Minibinder design against HybE

The target was the [NiFe]-hydrogenase assembly chaperone HybE from Methylocystis echinoides.

Target sequence: MNDDAARAIGAQLAEIYRRIWTVSMRDVPICNAALEVEAVGFRAYGRAAVGIVLTPWFMNLVIVDSVRESNLPAGIGAMTSVALPAGEVECVGAWLDGFGLLRACSLFSPMFDFAEMAVARTVAEEAMKALFVRPPGSESPDSPAGVGRRALLTGRLRHDEEILS

Starting binder sequence: SRNYYYPPISEETKEKLKEWLKEHGLDASDEEVEKLFRLPNIESFIDQVVAQKYDLTSEDVKELYEIVKEYFQ

The predicted pose of the binder on its target:
């Protein structure tokens, strides 16, 4: 996996979710129609592509392994732990027709706190930055920068709770 | 905000969901249905269903929403 391949995976996911938005999800009560579909910050990390998919009904951290091993999570709702620089993230296995298996961590569900796409995109960009920063070994829990970044992601890194809701 | 606890699903809701799935070509076993209700929120639930069948209309998805919304609230 390299960064160009990871960005291509993000673009592919955005294309698929844009089709789902157009065909199936318009006017469904869980959707914020002020928002669009966008892939944010996809990059290579080890053998995986990691990024955020932003839609009118969710913001998810998404992990896609480039190597399809027989022991990968197989079913809907399978829980696995993914190690990122900021810590471990609990992910749920999902199957996407025409794409295959991915793993996701819900960052926001629903998306009604976002009045416009630019705000949602900025939050996704900041979440990606925070996930790729090592924990407070280099920043004290008492430092303002370390506390702020840690508070943003604390529920997602340890207990699979909402971070920014 | 959402929580990851899973209250017992009523047999009525389970049967309604199975009927809806069959009507839309998404027939599912009891085990497959139970796994869907382990998802963390209604958005993930609906997302997994529509990800398996791209030609569901928004009206179909609204029906699904009505069947399951009480469980996730």
């Amino acid at each position: 996996m390299n960064d160009d391949a990871a960005r291509a995976i993000g673009a592919q996911l955005a294309e698929i979710y844009r089709r789902i938005w157009t065909v199936s999800m318009r006017d469904v009560p869980i959707c914020n129609a002020a928002l669009e579909v966008e892939a944010v910050g996809f990059r290579a990390y080890g053998r995986a592509a990691v990024g955020i998919v932003l839609t009118p009904w969710f913001m998810n951290l998404v992990i896609v392994d480039s190597v399809r091993e027989s022991n990968l999570p197989a079913g809907i709702g399978a829980m696995t732990s993914v190690a990122l620089p900021a810590g471990e993230v609990e992910c749920v296995g999902a199957w996407l027709d025409g794409f295959g298996l991915l793993r996701a961590c819900s960052l926001f569900s629903p998306m009604f706190d976002f009045a416009e796409m630019a705000v949602a995109r900025t939050v996704a960009e900041e979440a990606m930055k925070a996930l790729f920063v090592r924990p407070p070994g280099s920043e004290s829990p008492d430092s303002p920068a370390g506390v702020g970044r840690r508070a943003l992601l604390t529920g997602r890194l340890r207990h699979d709770e909402e971070i920014l809701s | 905000s959402r929580n990851y606890y899973y209250p017992p699903i009523s047999e009525e809701t389970k049967e309604k969901l199975k009927e809806w799935l069959k009507e839309h070509g998404l027939d599912a076993s009891d085990e497959e249905v139970e796994k869907l209700f382990r998802l963390p929120n209604i958005e993930s639930f609906i997302d997994q269903v529509v990800a398996q069948k791209y030609d569901l209309t928004s009206e179909d998805v609204k029906e699904l929403y009505e069947i399951v919304k009480e469980y996730f609230q």

All structures and binding effects described here are computed predictions, not experimental measurements.

1. With E43A/D47N, the binder was predicted to hold the target far less firmly, and the starting design remained the running best. In that design, Glu43 of the binder's third helix lay against target Ile30, Trp57, Ser109 and Pro110, while Asp47 hydrogen-bonded to target Tyr17 and rested on Phe58. The variant could not be placed reliably on the target, so its contacts could not show which substitution was responsible.

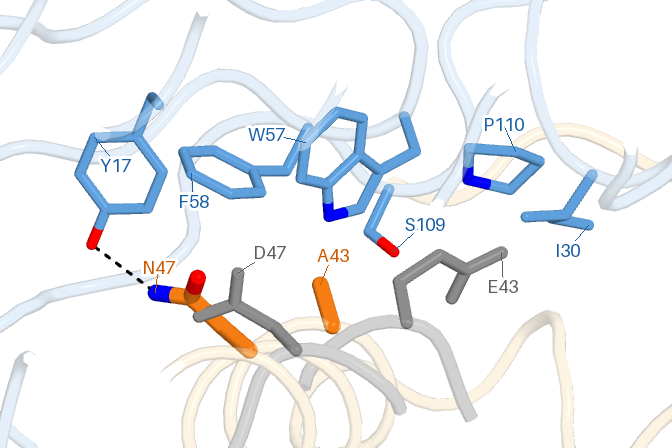
E43A/D47N near target Tyr17, Ile30, Trp57 and Phe58, with old side chains in gray, new ones in orange and target residues in blue. Only one of the repeated predictions is pictured each time, with dashes for its possible hydrogen bonds; the discussion ignores those that don't recur across predictions.

2. In the presence of D47L/A51N, predicted binding appeared greatly diminished, and the pair was dropped. Leu47 touched target Tyr17, Trp57 and Phe58 but could not hydrogen-bond to Tyr17 as aspartate had. One turn along the helix, Asn51 still met target Leu96 but lacked the main-chain hydrogen bond between Ala51 and target Asp97. Either lost bond may have mattered.

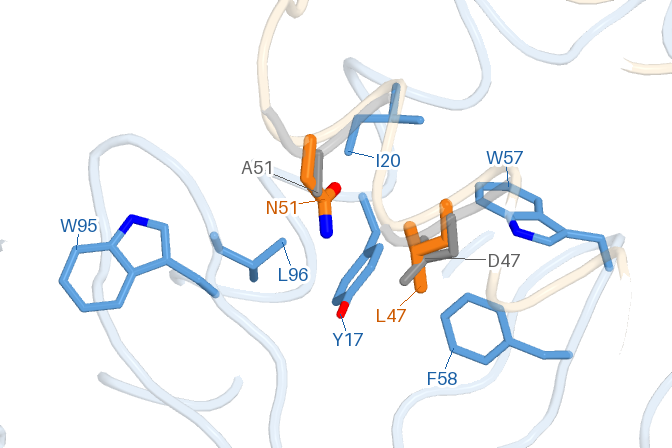
D47L/A51N beside target Tyr17, Trp57, Phe58 and Leu96.

3. Per the model, binding after Y4F/Y54D moved upward, and this variant became the running best. Binder position 4 had no lasting target contact before or after. Tyr54, in the loop following the third helix, had lain against target Ile16, Arg19, Ile20 and Asp97, with a backbone hydrogen bond to Ser24. Asp54 gave these up and brought a negative charge close to target Asp97, so the contacts did not explain the gain.

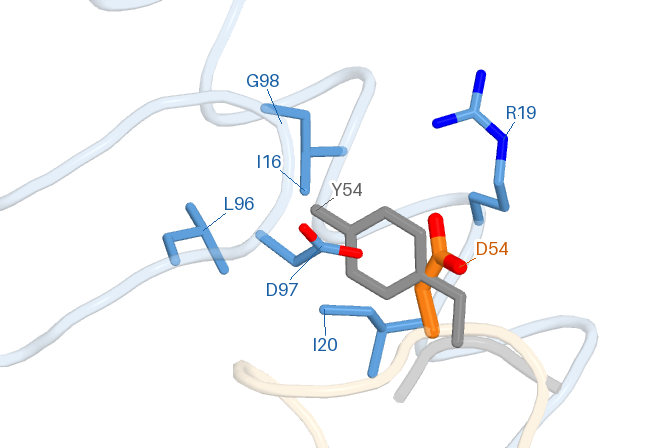
Y54D beside target Ile16, Arg19, Ile20 and Asp97.

4. The predicted consequence of A51L/V61I was sharply weakened binding, and neither substitution was kept. Leu51 reached target Tyr17 as well as Leu96, but the main-chain bond to Asp97 disappeared, as did a hydrogen bond from binder Asp47 to target Trp57. Ile61, in the fourth helix, touched target Met25 in addition to Ser24 and Val28. Both larger residues tried at position 51 had lost the same backbone bond, suggesting that alanine's small size allowed a close approach.

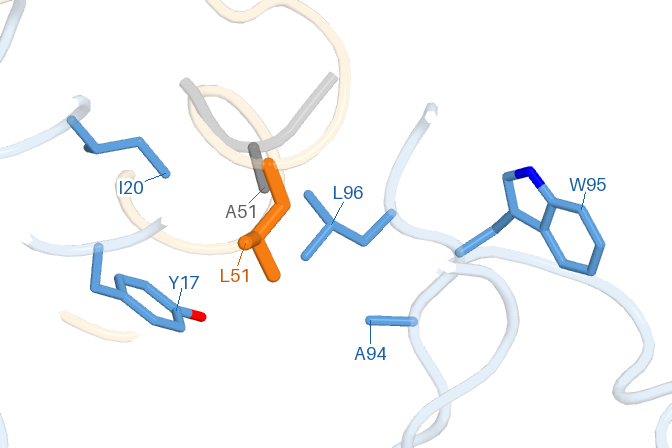
A51L beside target Tyr17, Ala94 and Leu96.

5. With S1I/V50S, the modelled complex seemed more loosely bound, leaving the running best unchanged. The binder's first residue stayed clear of the interface. Val50 had nestled against Ile20 and Met25 on a target helix, and Ser50 only grazed them. A small polar side chain probably covered this hydrophobic patch poorly.

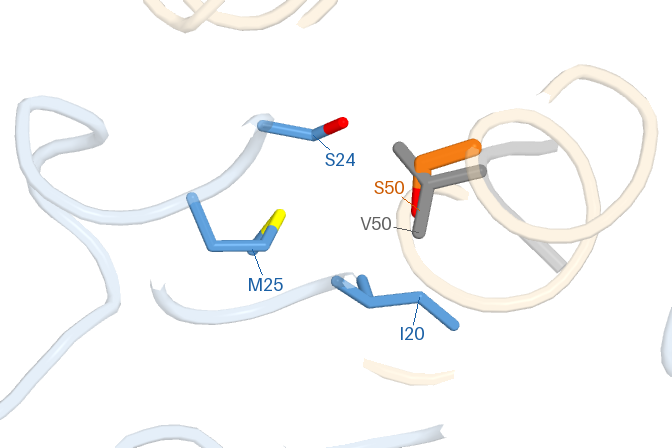
V50S facing target Ile20, Ser24 and Met25.

6. The E32H/L56A substitutions were predicted to be about neutral for affinity and were not carried forward. In the binder's second helix, glutamate and histidine at position 32 both just brushed target Ile76. Loop residue 56 bonded to target Ser24 through its backbone, which alanine did as well as leucine. Binder Val50 lost contact with target Ile20 at no evident cost.

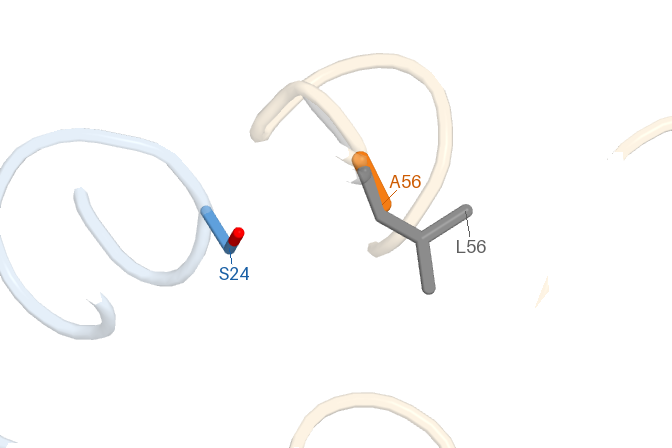
L56A next to target Ser24.

7. With Y5F/Y65A, the binder was predicted to hold the target less firmly, and the variant was set aside. Tyr65 in the fourth helix had covered Pro29 and Ile30 of a target loop, which alanine no longer reached. Losing this nonpolar contact was one possible cause. Binder position 5 made no persistent target contact, but an indirect effect there could not be excluded.

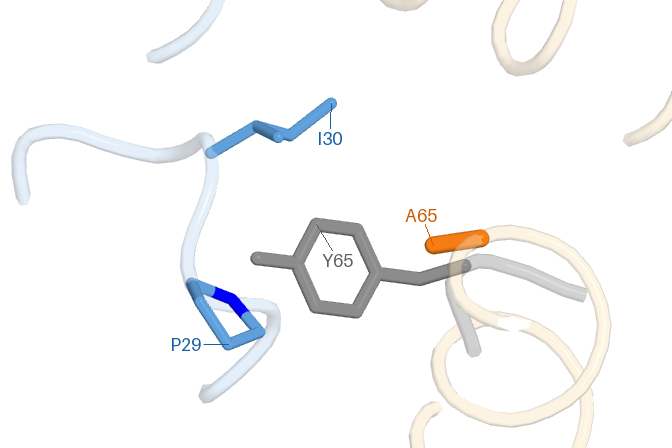
Y65A opposite target Pro29 and Ile30.

8. In the presence of Y5F/E43Q, computed binding appeared diminished, so the running best stood. Phe5 again stayed off the target. Gln43 kept glutamate's contacts with target Ile30 and Ser109, exchanged Pro110 for Trp57 and added a hydrogen bond to Ser109. These contacts offered no clear reason for the decline. Removing the charge may have hurt, although Y5F was common to this variant and the previous one.

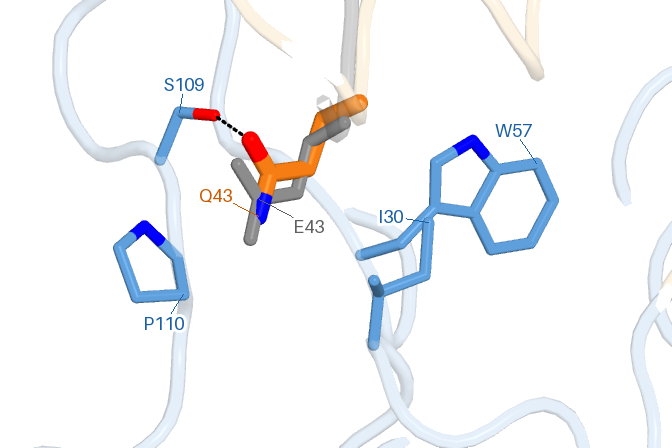
E43Q among target Ile30, Trp57, Ser109 and Pro110.

9. Per the model, binding after D47E/V50S moved steeply downward, and the pair was discarded. The longer Glu47 kept the hydrogen bond to target Tyr17 and the contact with Phe58, but lost aspartate's bond to Trp57. Ser50 again made only glancing contact with target Ile20 and Met25. The drop exceeded that of the earlier V50S variant, hinting that extra length at position 47 was also unfavorable.

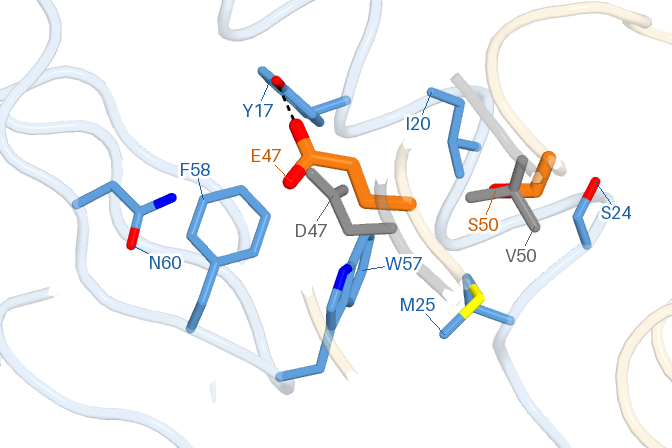
D47E/V50S near target Tyr17, Ile20, Met25, Trp57 and Phe58.

10. The computed consequence of E43A/S58K was weakened binding, and the running best was retained. Ala43 only skimmed the target surface around Ile30 and Ser109 where glutamate had lain. At the start of the fourth helix, Lys58 kept a main-chain bond to target Val23 and formed a salt bridge with Asp27, but lost serine's hydrogen bond to the Arg26 backbone. The new salt bridge apparently did not offset these losses.

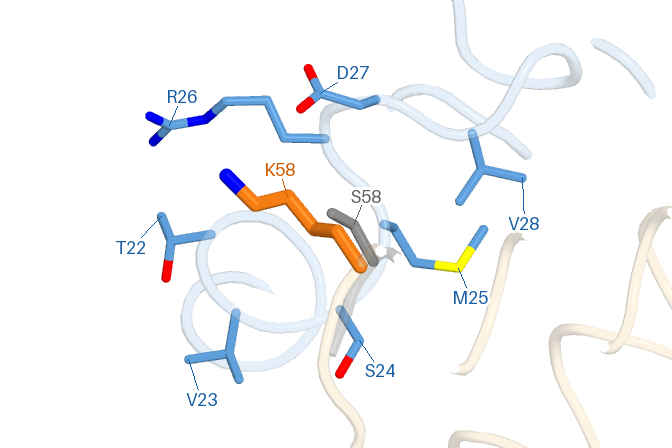
S58K beside target Val23, Ser24, Arg26 and Asp27.

11. With R2V/L56M, the modelled complex seemed about as tightly bound, and the substitutions were not adopted. Binder Arg2 had formed a salt bridge with target Glu162 in the starting design, but had no stable contact in the running best, and neither did valine. Met56 preserved the backbone bond to target Ser24, consistent with the side chain mattering little there.

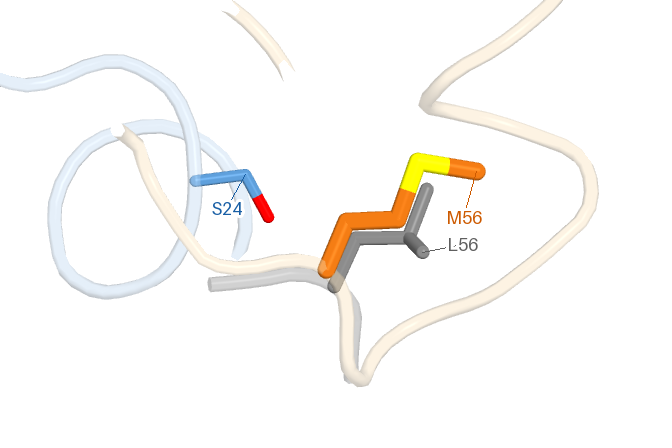
L56M next to target Ser24.

12. The S44Q/D54P substitutions enhanced predicted affinity and gave a new running best. In the third helix, Ser44 had not engaged the target, whereas the longer Gln44 just reached target Ser106. Pro54 removed the negative charge beside target Asp97, settled against that residue and Ile20, and restored the backbone bond to Ser24. Relieved repulsion and a stiffer loop were plausible contributors, though neither substitution was tested alone.

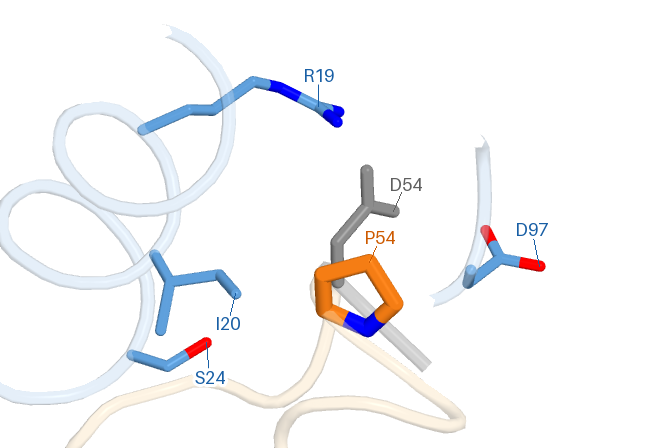
D54P beside target Ile20, Ser24 and Asp97.

13. With N41D/D47N, the binder was predicted to hold the target more firmly, and this became the running best. In the loop before the third helix, Asp41 hydrogen-bonded to target Ser109, which asparagine had scarcely touched. Asn47 bonded to target Tyr17 in place of Trp57 and stayed against Phe58. Binder Lys35 also gained a bond to the target Ile76 backbone, and binder Leu39 met target Val92. D47N had been part of the first variant, so its effect evidently depended on the accompanying residues, or E43A had driven that loss.

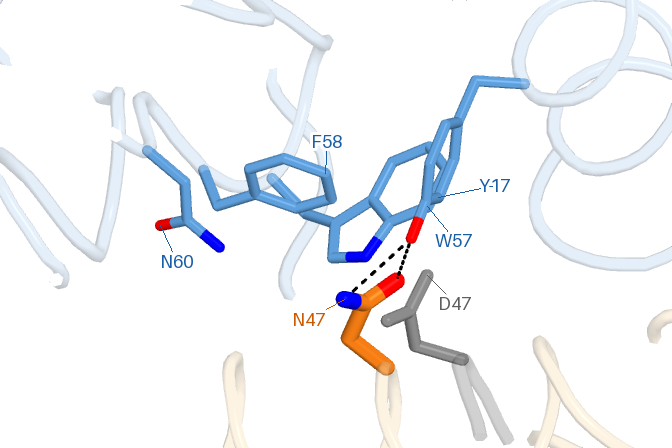
D47N among target Tyr17, Trp57, Phe58 and Asn60.

14. In the presence of T13I/V61I, predicted binding appeared essentially unaffected, and the running best stayed. Position 13, in the binder's first helix, lay away from the target. Ile61 touched target Ser24, Met25 and Val28, just as valine did in the running best. This tolerance pointed to A51L as the likelier cause of the loss in variant 4.

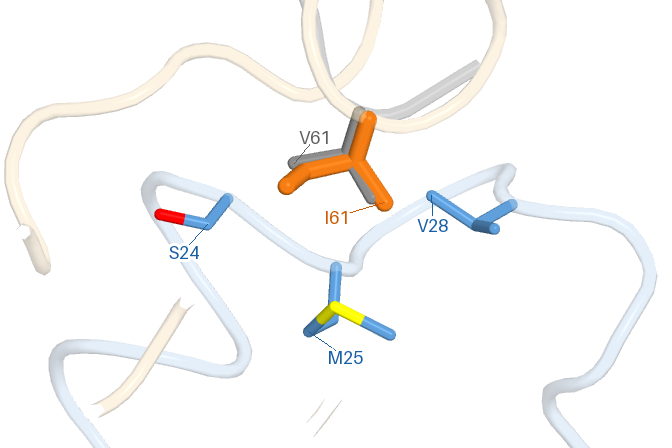
V61I against target Ser24, Met25 and Val28.

15. Per the model, binding after Q44E/L56F moved downward, and the pair was not kept. In the running best, Gln44 hydrogen-bonded to Asn60 and Ser106 on the target's strands, whereas Glu44 merely brushed Asn60. The binder's contacts from Lys35 and Leu39 also vanished. Phe56 retained the backbone bond to target Ser24, so the likelier cause was replacing an amide, which can donate hydrogen bonds, with a carboxylate, which normally cannot.

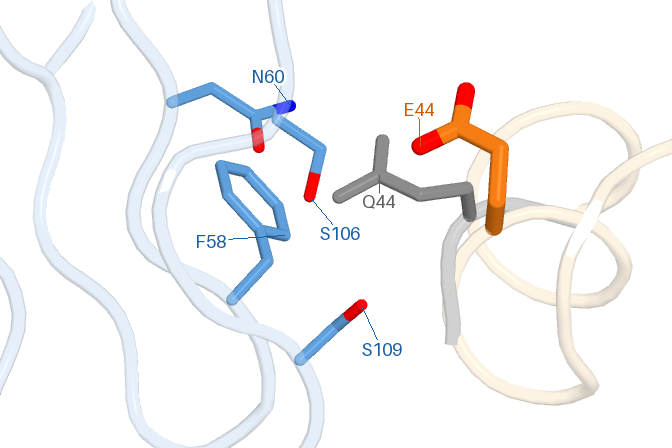
Q44E near target Asn60, Ser106 and Ser109.

16. The predicted consequence of Q48N/Y65T was roughly preserved binding, and the running best was unchanged. Binder Gln48 had bonded to the target Gly93 backbone and rested on Ala94, both of which the shorter asparagine hardly reached. Thr65 lost tyrosine's contacts with target Pro29 and Ile30 and only grazed Val28. Neither set of contacts seemed essential here, which cast doubt on blaming Y65A alone in variant 7.

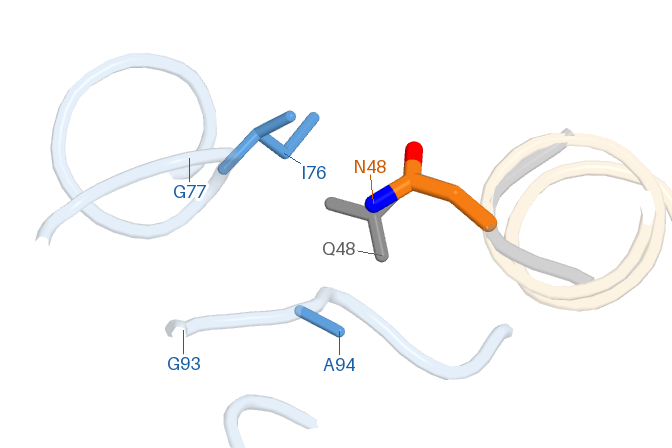
Q48N near target Ile76, Gly93 and Ala94.

The best design overall was variant 13, which carried Y4F/N41D/S44Q/D47N/Y54P relative to the start. It was predicted to bind far better than the starting design, with a confidently modelled interface.

Final binder sequence: SRNFYYPPISEETKEKLKEWLKEHGLDASDEEVEKLFRLPDIEQFINQVVAQKPDLTSEDVKELYEIVKEYFQ

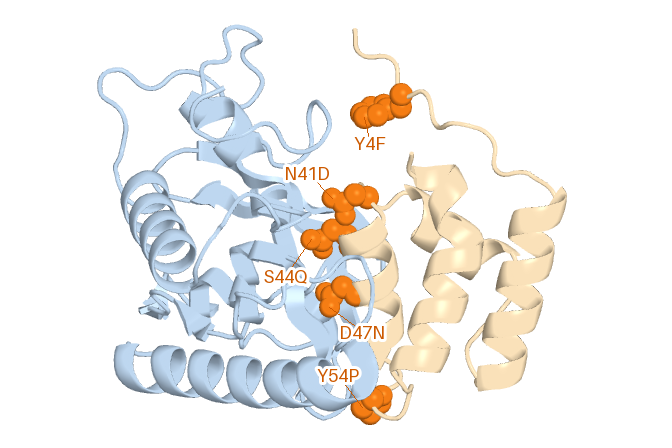
The final complex, with the target in pale blue, the binder in pale orange and side chains that differ from the start as orange spheres.

The predictions favored an interface carried by the binder's third helix and its flanking loops. Its polar part used Asp41 at target Ser109, Glu43 over Ile30 and Trp57, the Gln44 amide at Asn60 and Ser106, and a short hydrogen-bonding residue at position 47 beside Tyr17. Its nonpolar part used Ile46 (never varied) and Val50 over target Ile20, Met25 and Ile30, a small Ala51 against Leu96, and an uncharged Pro54 beside Asp97. Along the fourth helix, valine or isoleucine at position 61 suited target Met25 and Val28, while the value of Tyr65 remained uncertain. Position 56 needed mainly its backbone.

Because substitutions came in pairs, what to avoid was an inference. The predictions disfavored variants that enlarged Ala51, put serine at 50, replaced Glu43 with alanine or glutamine, put leucine or glutamate at 47, or made position 44 acidic. Variants with Lys58 or Phe5 were also predicted to bind more weakly.